Engineer: The target is UPF0225 protein SAMN06296378_1899 from Salinibacterium xinjiangense, possibly just one domain of it: MKERARELKAFVGDEAARCPCRSGLRYGECCKPLHAGTSPAPTAERLMRSRFSAFATDDARYLLATWHSSTRPAGLTLDGTLRWTRLEILSRSRGGMLDNEGTVEFVAHFHSPDGRGSQRENSRFIRESGAWSYLDGVVE

The starting nanobody, numbered sequentially along its chain, is: QVQLVESGGGLVQPGRSLRLSCAASGYTVSRSQTAWYRQAPGKQRELVASISIDGKTNYADSVKGRFTISRDNGKNTVYLQMNSLKPEDTAVYYCNVLAGMYWGQGTQVTVSS

The predicted pose of the binder on its target:
Amino acid sequence: MKERARELKAFVGDEAARCPCRSGLRYGECCKPLHAGTSPAPTAERLMRSRFSAFATDDARYLLATWHSSTRPAGLTLDGTLRWTRLEILSRSRGGMLDNEGTVEFVAHFHSPDGRGSQRENSRFIRESGAWSYLDGVVE
Amino acid sequence: QVQLVESGGGLVQPGRSLRLSCAASGYTVSRSQTAWYRQAPGKQRELVASISIDGKTNYADSVKGRFTISRDNGKNTVYLQMNSLKPEDTAVYYCNVLAGMYWGQGTQVTVSS
């Protein structure tokens, strides 16, 4: 009961905390509206940041919902032992409000029971039914 | 830093078998869902097979009964056994972990007479 109450409390309090995506805004003013479905991501970078925040908050439902149907896995279970610590956006190509495709190059950092980890990737995004979606990535 | 290295691709005749390997370093593969994807020329990448943390597997309809995903935790490696290969299986095959956060560089499989 204590463990469940602690998890529920942390989840409820996330909107006042600094957004995991490192935008500098609070979660409630940054990624939460996208996670809650009240607004779509206007750009590929905003989608990338919101998906990183979803990894950080163990929101597999949001990850699947924003995944392009051609590459989406049937189901998703996230590693609850990871603590995602930092997202660094390195570059972008297209992906603006008027574009239908774009890329976002980034480095994602985490801590795990095995130590610190990171990976650099150039993620591809494409609109599906008018909304930005994650397609796949290339490891740099 | 996490690295995924795919290997085991090559040129084979239709009806033959290949086994692909995805060897990981910097991350323990049994801690996440791992998947194999493939990308044929001129097409988007598609999901082929996945294995969950608890070992549950899923396959694309086009490969069911022919392909088997498995994991060897002692070697920190995920495999894709590909039997009864067809020309339409020709593609670059990619390993993916952590729900799309980490991709390998890919290994080419060519099925042709």

Analyst: All the structures here are predicted, and every binding outcome is computed from them rather than measured.

Engineer: The first round is L98V. In CDR3, Leu98 packs against the target's Leu82 and Trp84. What does a shorter side chain do?

Analyst: Predicted binding is unchanged. Val98 loses that packing and only grazes the target's Phe55, so leucine's exact fit seems dispensable when the replacement is still hydrophobic. The starting design remains the parent.

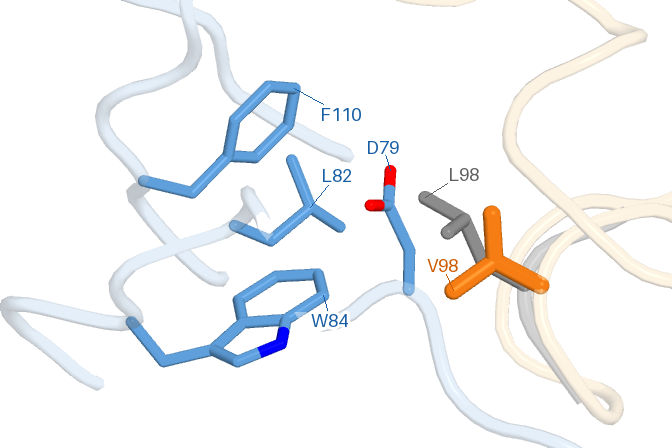
L98V near the target's Asp79, Leu82, Trp84 and Phe110, with the old side chain gray, the new one orange and target residues blue. Only one of the repeated predictions is pictured each time, with dashes for its possible hydrogen bonds; the description keeps to bonds found in a majority of the models.

Engineer: Next is Y27S+L98S+A99M. Besides Leu98, this replaces CDR1's Tyr27, which hydrogen-bonds to the target's Asp79 and lies against Leu82 and Phe110, and CDR3's Ala99, which sits against Phe55, Trp67 and Leu76.

Analyst: Together they are predicted to impair binding severely, and no reliable pose emerges. Trading two large side chains for serines may strip away too much nonpolar surface, or methionine may crowd alanine's site. Their effects can't be separated, and none is kept.

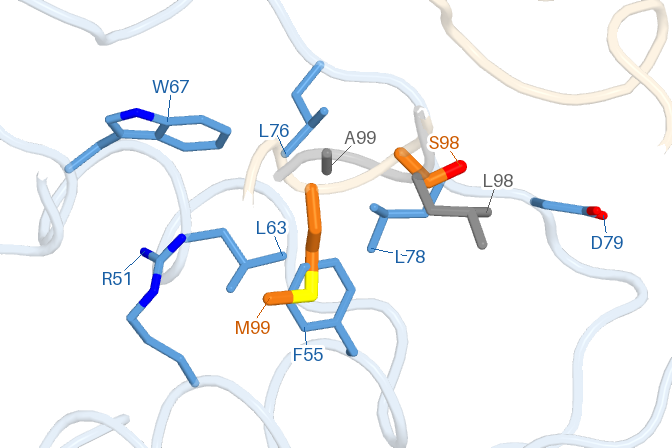
A99M and L98S laid onto the parent's pose, near target residues including Phe55, Trp67, Leu76 and Leu78.

Engineer: What about T28R? Thr28, in CDR1, hydrogen-bonds to Asp114 in a target loop.

Analyst: That is predicted to improve binding, and it becomes the parent. Arg28 rests against Asp114, where a positive charge plausibly suits the acidic side chain, although no salt bridge appears. The binder also gains hydrogen bonds from Arg31 to Thr81 and from Met101's backbone to Gln119, and its Ile53 meets Asp79. Tyr27 gives up its contacts with Asp79, Leu82 and Phe110.

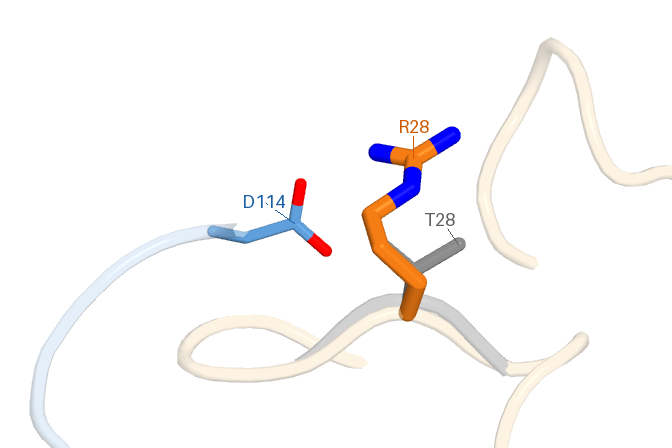
T28R beside the target's Asp114.

Engineer: Then comes A99E. In this parent, Ala99 touches the target's Phe55 and Leu76.

Analyst: The modelled interaction gets weaker, so the change is dropped. Glu99 lies against Leu78 instead, and the binder's Ile53 loses Thr77. In this setting the carboxylate finds no hydrogen-bond partner, which is probably costly among nonpolar residues.

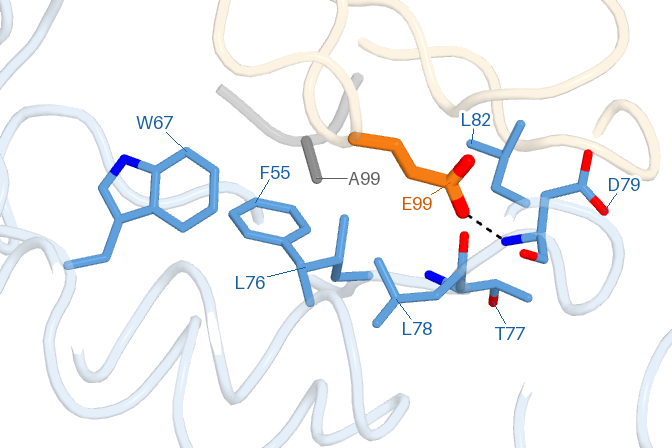
A99E among target residues including Phe55, Leu76, Thr77 and Leu78.

Engineer: How does N58L+N96M+Y102L fare? CDR2's Asn58 touches the target's Ala74. In CDR3, Asn96 has no steady contact and Tyr102 lies against Gln119.

Analyst: Predicted binding is sharply reduced, and the parent stays. Each change puts in an aliphatic side chain where there was a polar group, but without a trustworthy pose there are no contacts to show which one matters.

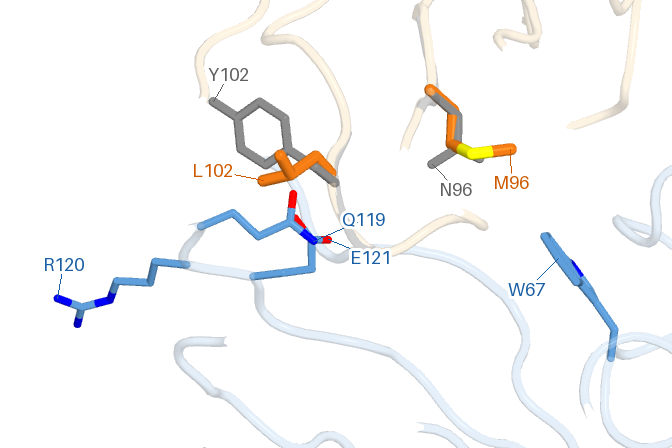
Y102L and N96M laid onto the parent's pose, with the target's Trp67, Gln119, Arg120 and Glu121.

Engineer: Back at position 98, there is L98D. Leu98 currently packs against the target's Trp84.

Analyst: This is predicted to weaken binding greatly. Asp98 only brushes Phe55, Asp79, Leu82 and Trp84. The binder's Tyr27 regains Asp79 and Leu82, and Tyr102 regains Phe110, but Ile53 loses Asp79. Since valine is tolerated, the likely trouble is a negative charge beside a hydrophobic patch and the target's own Asp79. Leucine stays.

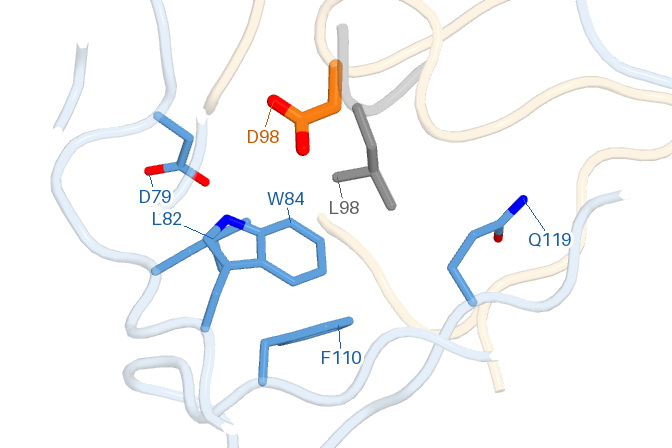
L98D with the target's Asp79, Leu82, Trp84, Phe110 and Gln119.

Engineer: R31Y+N58F+Y102W brings in aromatic side chains. CDR1's Arg31 touches the target's Asp79 and Pro113, hydrogen-bonds to Thr81 and forms a salt bridge with Asp114. Asn58 still meets Ala74, and Tyr102 meets Gln119.

Analyst: Predicted binding stays about level, so the parent stands. Tyr31 keeps Pro113 and hydrogen-bonds to Asp114, Phe58 stays on Ala74, and Trp102 spreads over Trp84, Phe110 and Gln119. The added packing may offset the loss of the salt bridge and of Met101's backbone bond to Gln119.

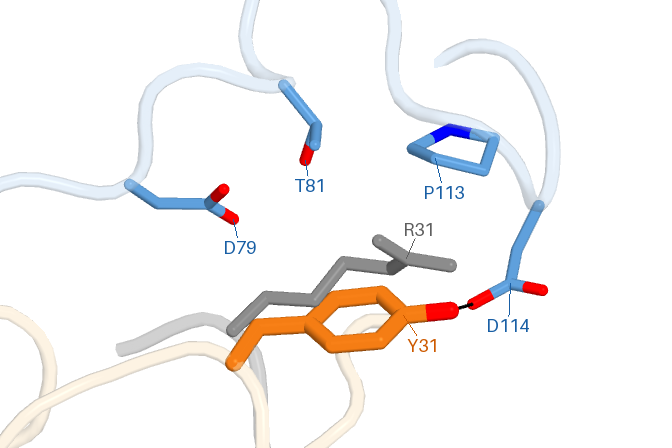
R31Y with the target's Asp79, Thr81, Pro113 and Asp114.

Engineer: And N58I by itself, replacing that asparagine against the target's Ala74?

Analyst: It is predicted to impair binding and isn't kept. Ile58 touches Ala74 just as asparagine does, so the contacts don't explain the difference.

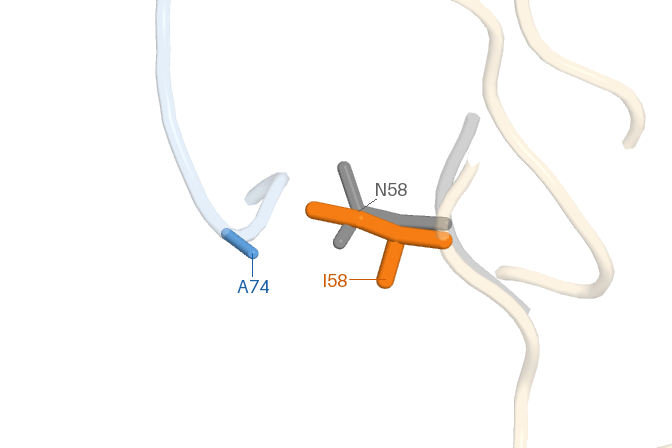
N58I beside the target's Ala74.

Engineer: Next is Q33R+I53V+M101V. CDR1's Gln33 hydrogen-bonds to the target's Gly75 backbone and touches Leu76, while CDR2's Ile53 lies along Thr77, Leu78 and Asp79. CDR3's Met101 nestles among Phe55, Trp84 and Phe106, with a backbone bond to Gln119.

Analyst: The modelled interaction gets much weaker, with no dependable pose, and the set is dropped. Valine may be too short to fill methionine's aromatic pocket, but the other changes disturb contacts with the target's loop and could equally be responsible.

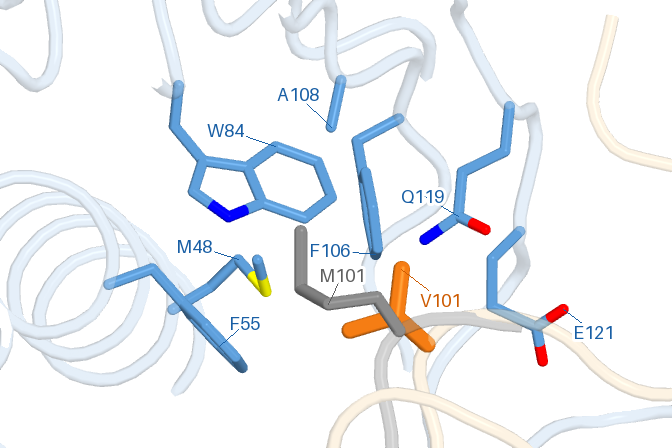
M101V laid onto the parent's pose, among target residues including Met48, Phe55, Trp84 and Phe106.

Engineer: What happens with Y102K? Tyr102 is resting against Gln119, on a target strand.

Analyst: Predicted binding is improved, making this the new parent. Lys102 keeps the Gln119 contact and adds a hydrogen bond to the target's Arg120 backbone. Next door, the backbone of the binder's Trp103 now bonds to Glu121. A flexible, positive side chain probably suits this stretch, with acidic Glu121 nearby, and may help the two chains line up.

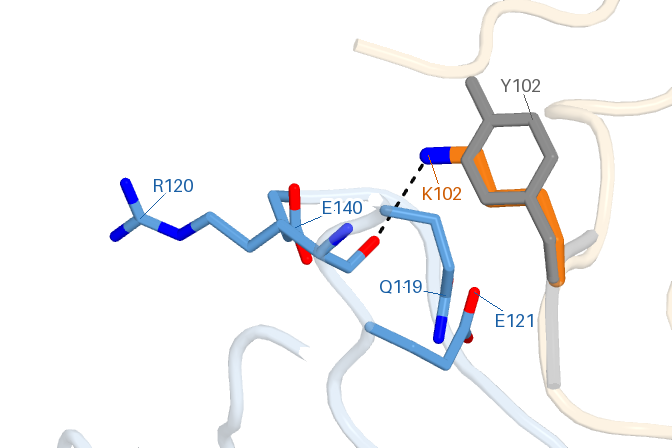
Y102K with the target's Gln119, Arg120, Glu121 and Glu140.

Engineer: Now R28D+I53R+K102Y. Arg28 lies against the target's Asp114, Ile53 runs along Thr77 to Asp79, and Lys102 holds Gln119 and the Arg120 backbone.

Analyst: Predicted binding is greatly reduced. Asp28 has no steady contact, Arg53 trades isoleucine's packing for a hydrogen bond to the Leu78 backbone, and Tyr102 keeps only Gln119. The backbone bonds from the binder's Met101 to Gln119 and Trp103 to Glu121 disappear. Repulsion between Asp28 and Asp114 is plausible, though the blame can't be assigned to one change. The parent stays.

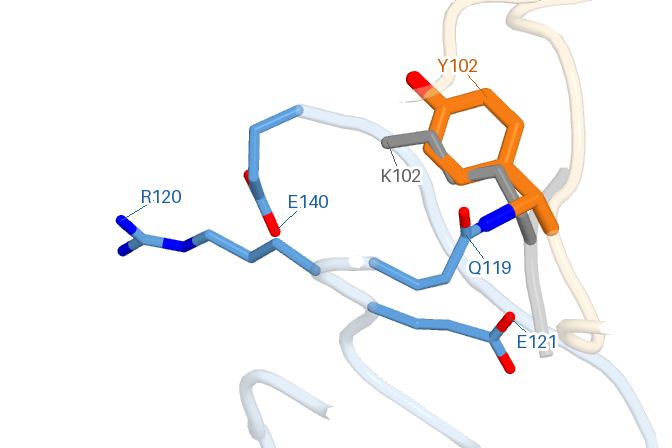
K102Y with the target's Gln119, Arg120, Glu121 and Glu140.

Engineer: What does R28V do alone, replacing the arginine against the target's Asp114?

Analyst: It is predicted to weaken binding drastically and is dropped. Val28 makes no lasting contact, and the pose shifts: the binder's Arg31 loses Thr81, Leu47 loses Pro73 and Ile53 loses Leu78. Threonine and arginine both engage Asp114, so this position seems to need a polar partner for that aspartate, with arginine preferred.

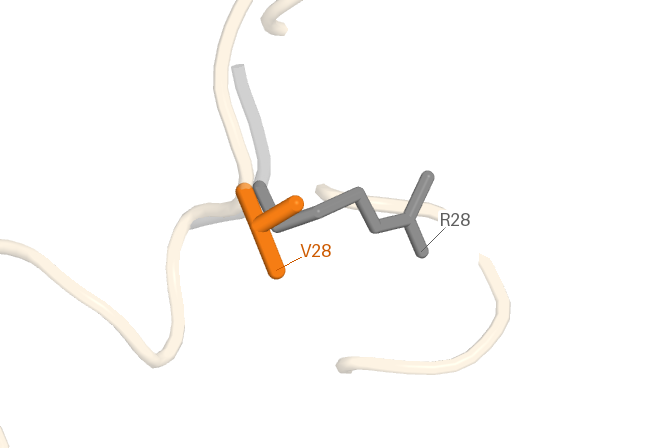
R28V with the old binder laid onto the new pose, and no target residue close enough to draw.

Engineer: How about A99V, where alanine sits against the target's Phe55 and Leu76?

Analyst: The modelled interaction gets weaker. Val99 keeps both contacts and adds Leu78, but the binder moves, parting Ile53 from Leu78 and Trp103 from Glu121. The extra bulk apparently costs more elsewhere than it gains locally, so the parent keeps alanine.

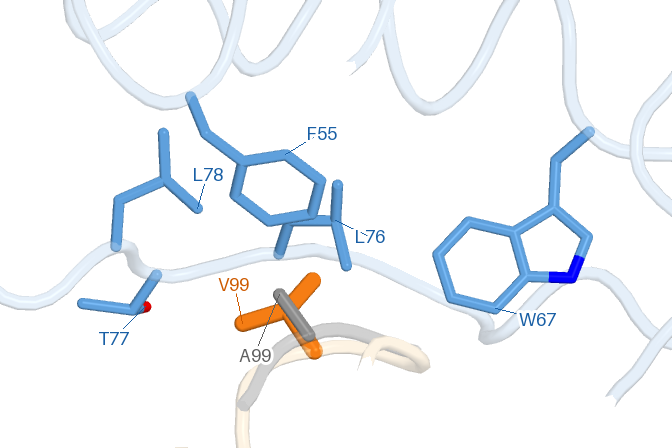
A99V with the target's Phe55, Trp67, Leu76, Thr77 and Leu78.

Engineer: Then N96W. Asn96 only skims the target's Trp67.

Analyst: Predicted binding is essentially unchanged. Trp96 settles against Trp67 and Pro73, the binder's Tyr27 recovers Asp79 and Leu82, and Gln33 bonds to the Thr77 backbone. However, Arg31 loses Thr81 and Ala99 loses Phe55. There seems to be room for a large ring but no net benefit, and it isn't carried forward.

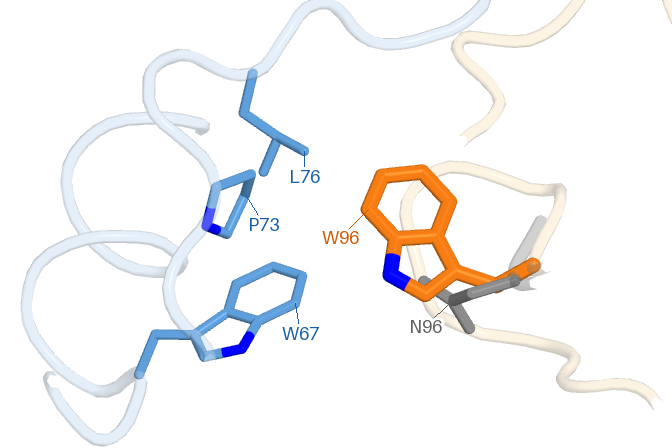
N96W with the target's Trp67, Pro73 and Leu76.

Engineer: Next is Y27R+Q33S+A99E. Tyr27 only grazes the target's Phe110, Gln33 bonds to the Gly75 backbone and touches Leu76, and Ala99 meets Phe55 and Leu76.

Analyst: The combination is predicted to strengthen binding and becomes the parent. Arg27 lies against Phe110 and hydrogen-bonds to Gln119, while Ser33 bonds to the Thr77 backbone. Glu99 fits among Phe55, Leu78, Leu82 and Trp84, hydrogen-bonding to Trp84 and the Asp79 backbone. The binder's Leu98 moves from Trp84 to Trp67, Pro73 and Leu76, and Gly100 loses its backbone bond to Tyr134.

A99E alone, on an earlier parent, is predicted to impair binding. Here its carboxylate has partners, perhaps because the accompanying changes let CDR3 sit differently, but no single change can take the credit.

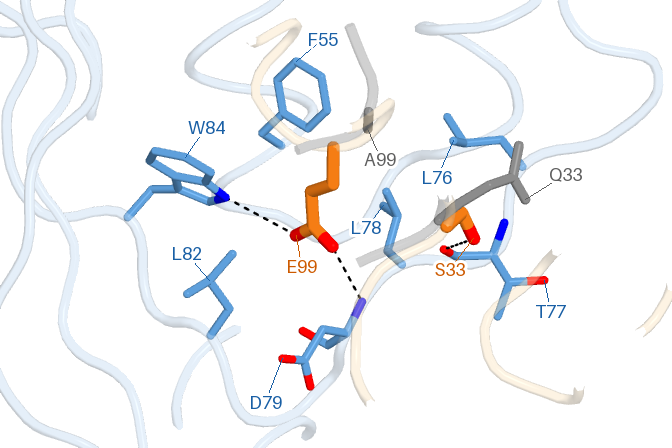
A99E and Q33S among target residues including Phe55, Thr77, Asp79 and Trp84.

Engineer: And E99Y? It replaces that glutamate, with its packing and its bonds to the target's Trp84 and Asp79 backbone.

Analyst: Predicted binding is heavily reduced, so glutamate stays. Tyr99 touches Phe55 and Trp84 but makes neither hydrogen bond, and the binder's Trp103 loses its backbone bond to Glu121. The site appears to reward a well-placed hydrogen-bond acceptor over aromatic bulk.

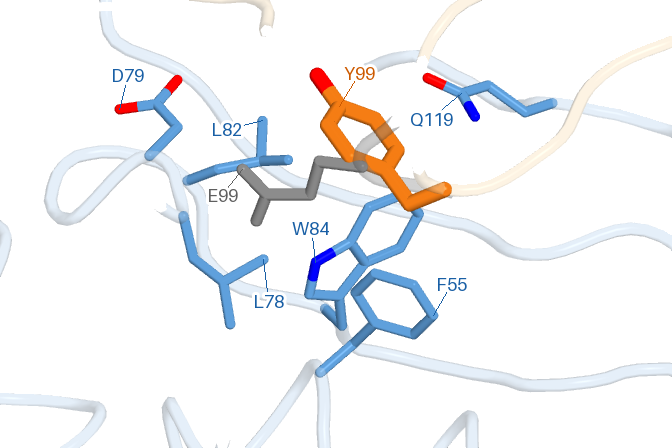
E99Y with the target's Phe55, Leu78, Asp79, Leu82, Trp84 and Gln119.

Engineer: Which design comes out best overall?

Analyst: The one carrying Y27R+T28R+Q33S+A99E+Y102K. Its modelled interface is confident, and it is predicted to bind far better than the start: QVQLVESGGGLVQPGRSLRLSCAASGRRVSRSSTAWYRQAPGKQRELVASISIDGKTNYADSVKGRFTISRDNGKNTVYLQMNSLKPEDTAVYYCNVLEGMKWGQGTQVTVSS

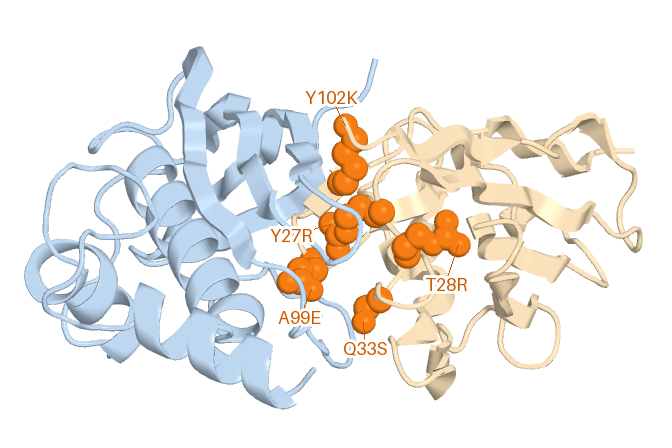
The whole final complex, with the target pale blue, the binder pale orange and side chains that differ from the start as orange spheres.

Engineer: So what does this target want from a binder?

Analyst: The predictions favor positive side chains facing its acidic residues: Arg28 by Asp114, Arg31 forming salt bridges with Asp79 and Asp114, and Lys102 forming one with Glu121 in the final model. They favor hydrophobic residues at binder positions 98 and 101, where leucine covers Trp67, Pro73 and Leu76, and methionine meets Met48, Phe55 and Tyr134. At 99 they prefer alanine to valine, and glutamate when it can hydrogen-bond, as it does alongside Arg27 and Ser33.

Around this core, the binder's Ile53 lines the target's Thr77 to Asp79, and the backbones of Val2, Gly100 and Trp103 bond to the strand from Ser118 to Glu121. The framework contributes too, with Tyr37 on Thr71 and Arg45 paired with Asp136, though no round changes those.

The predictions argue against valine at 28, isoleucine at 58, aspartate at 98, and tyrosine or an unpartnered charge at 99. They also give little reason to add bulk merely for more contact, especially when it disrupts the backbone bonds to that target strand.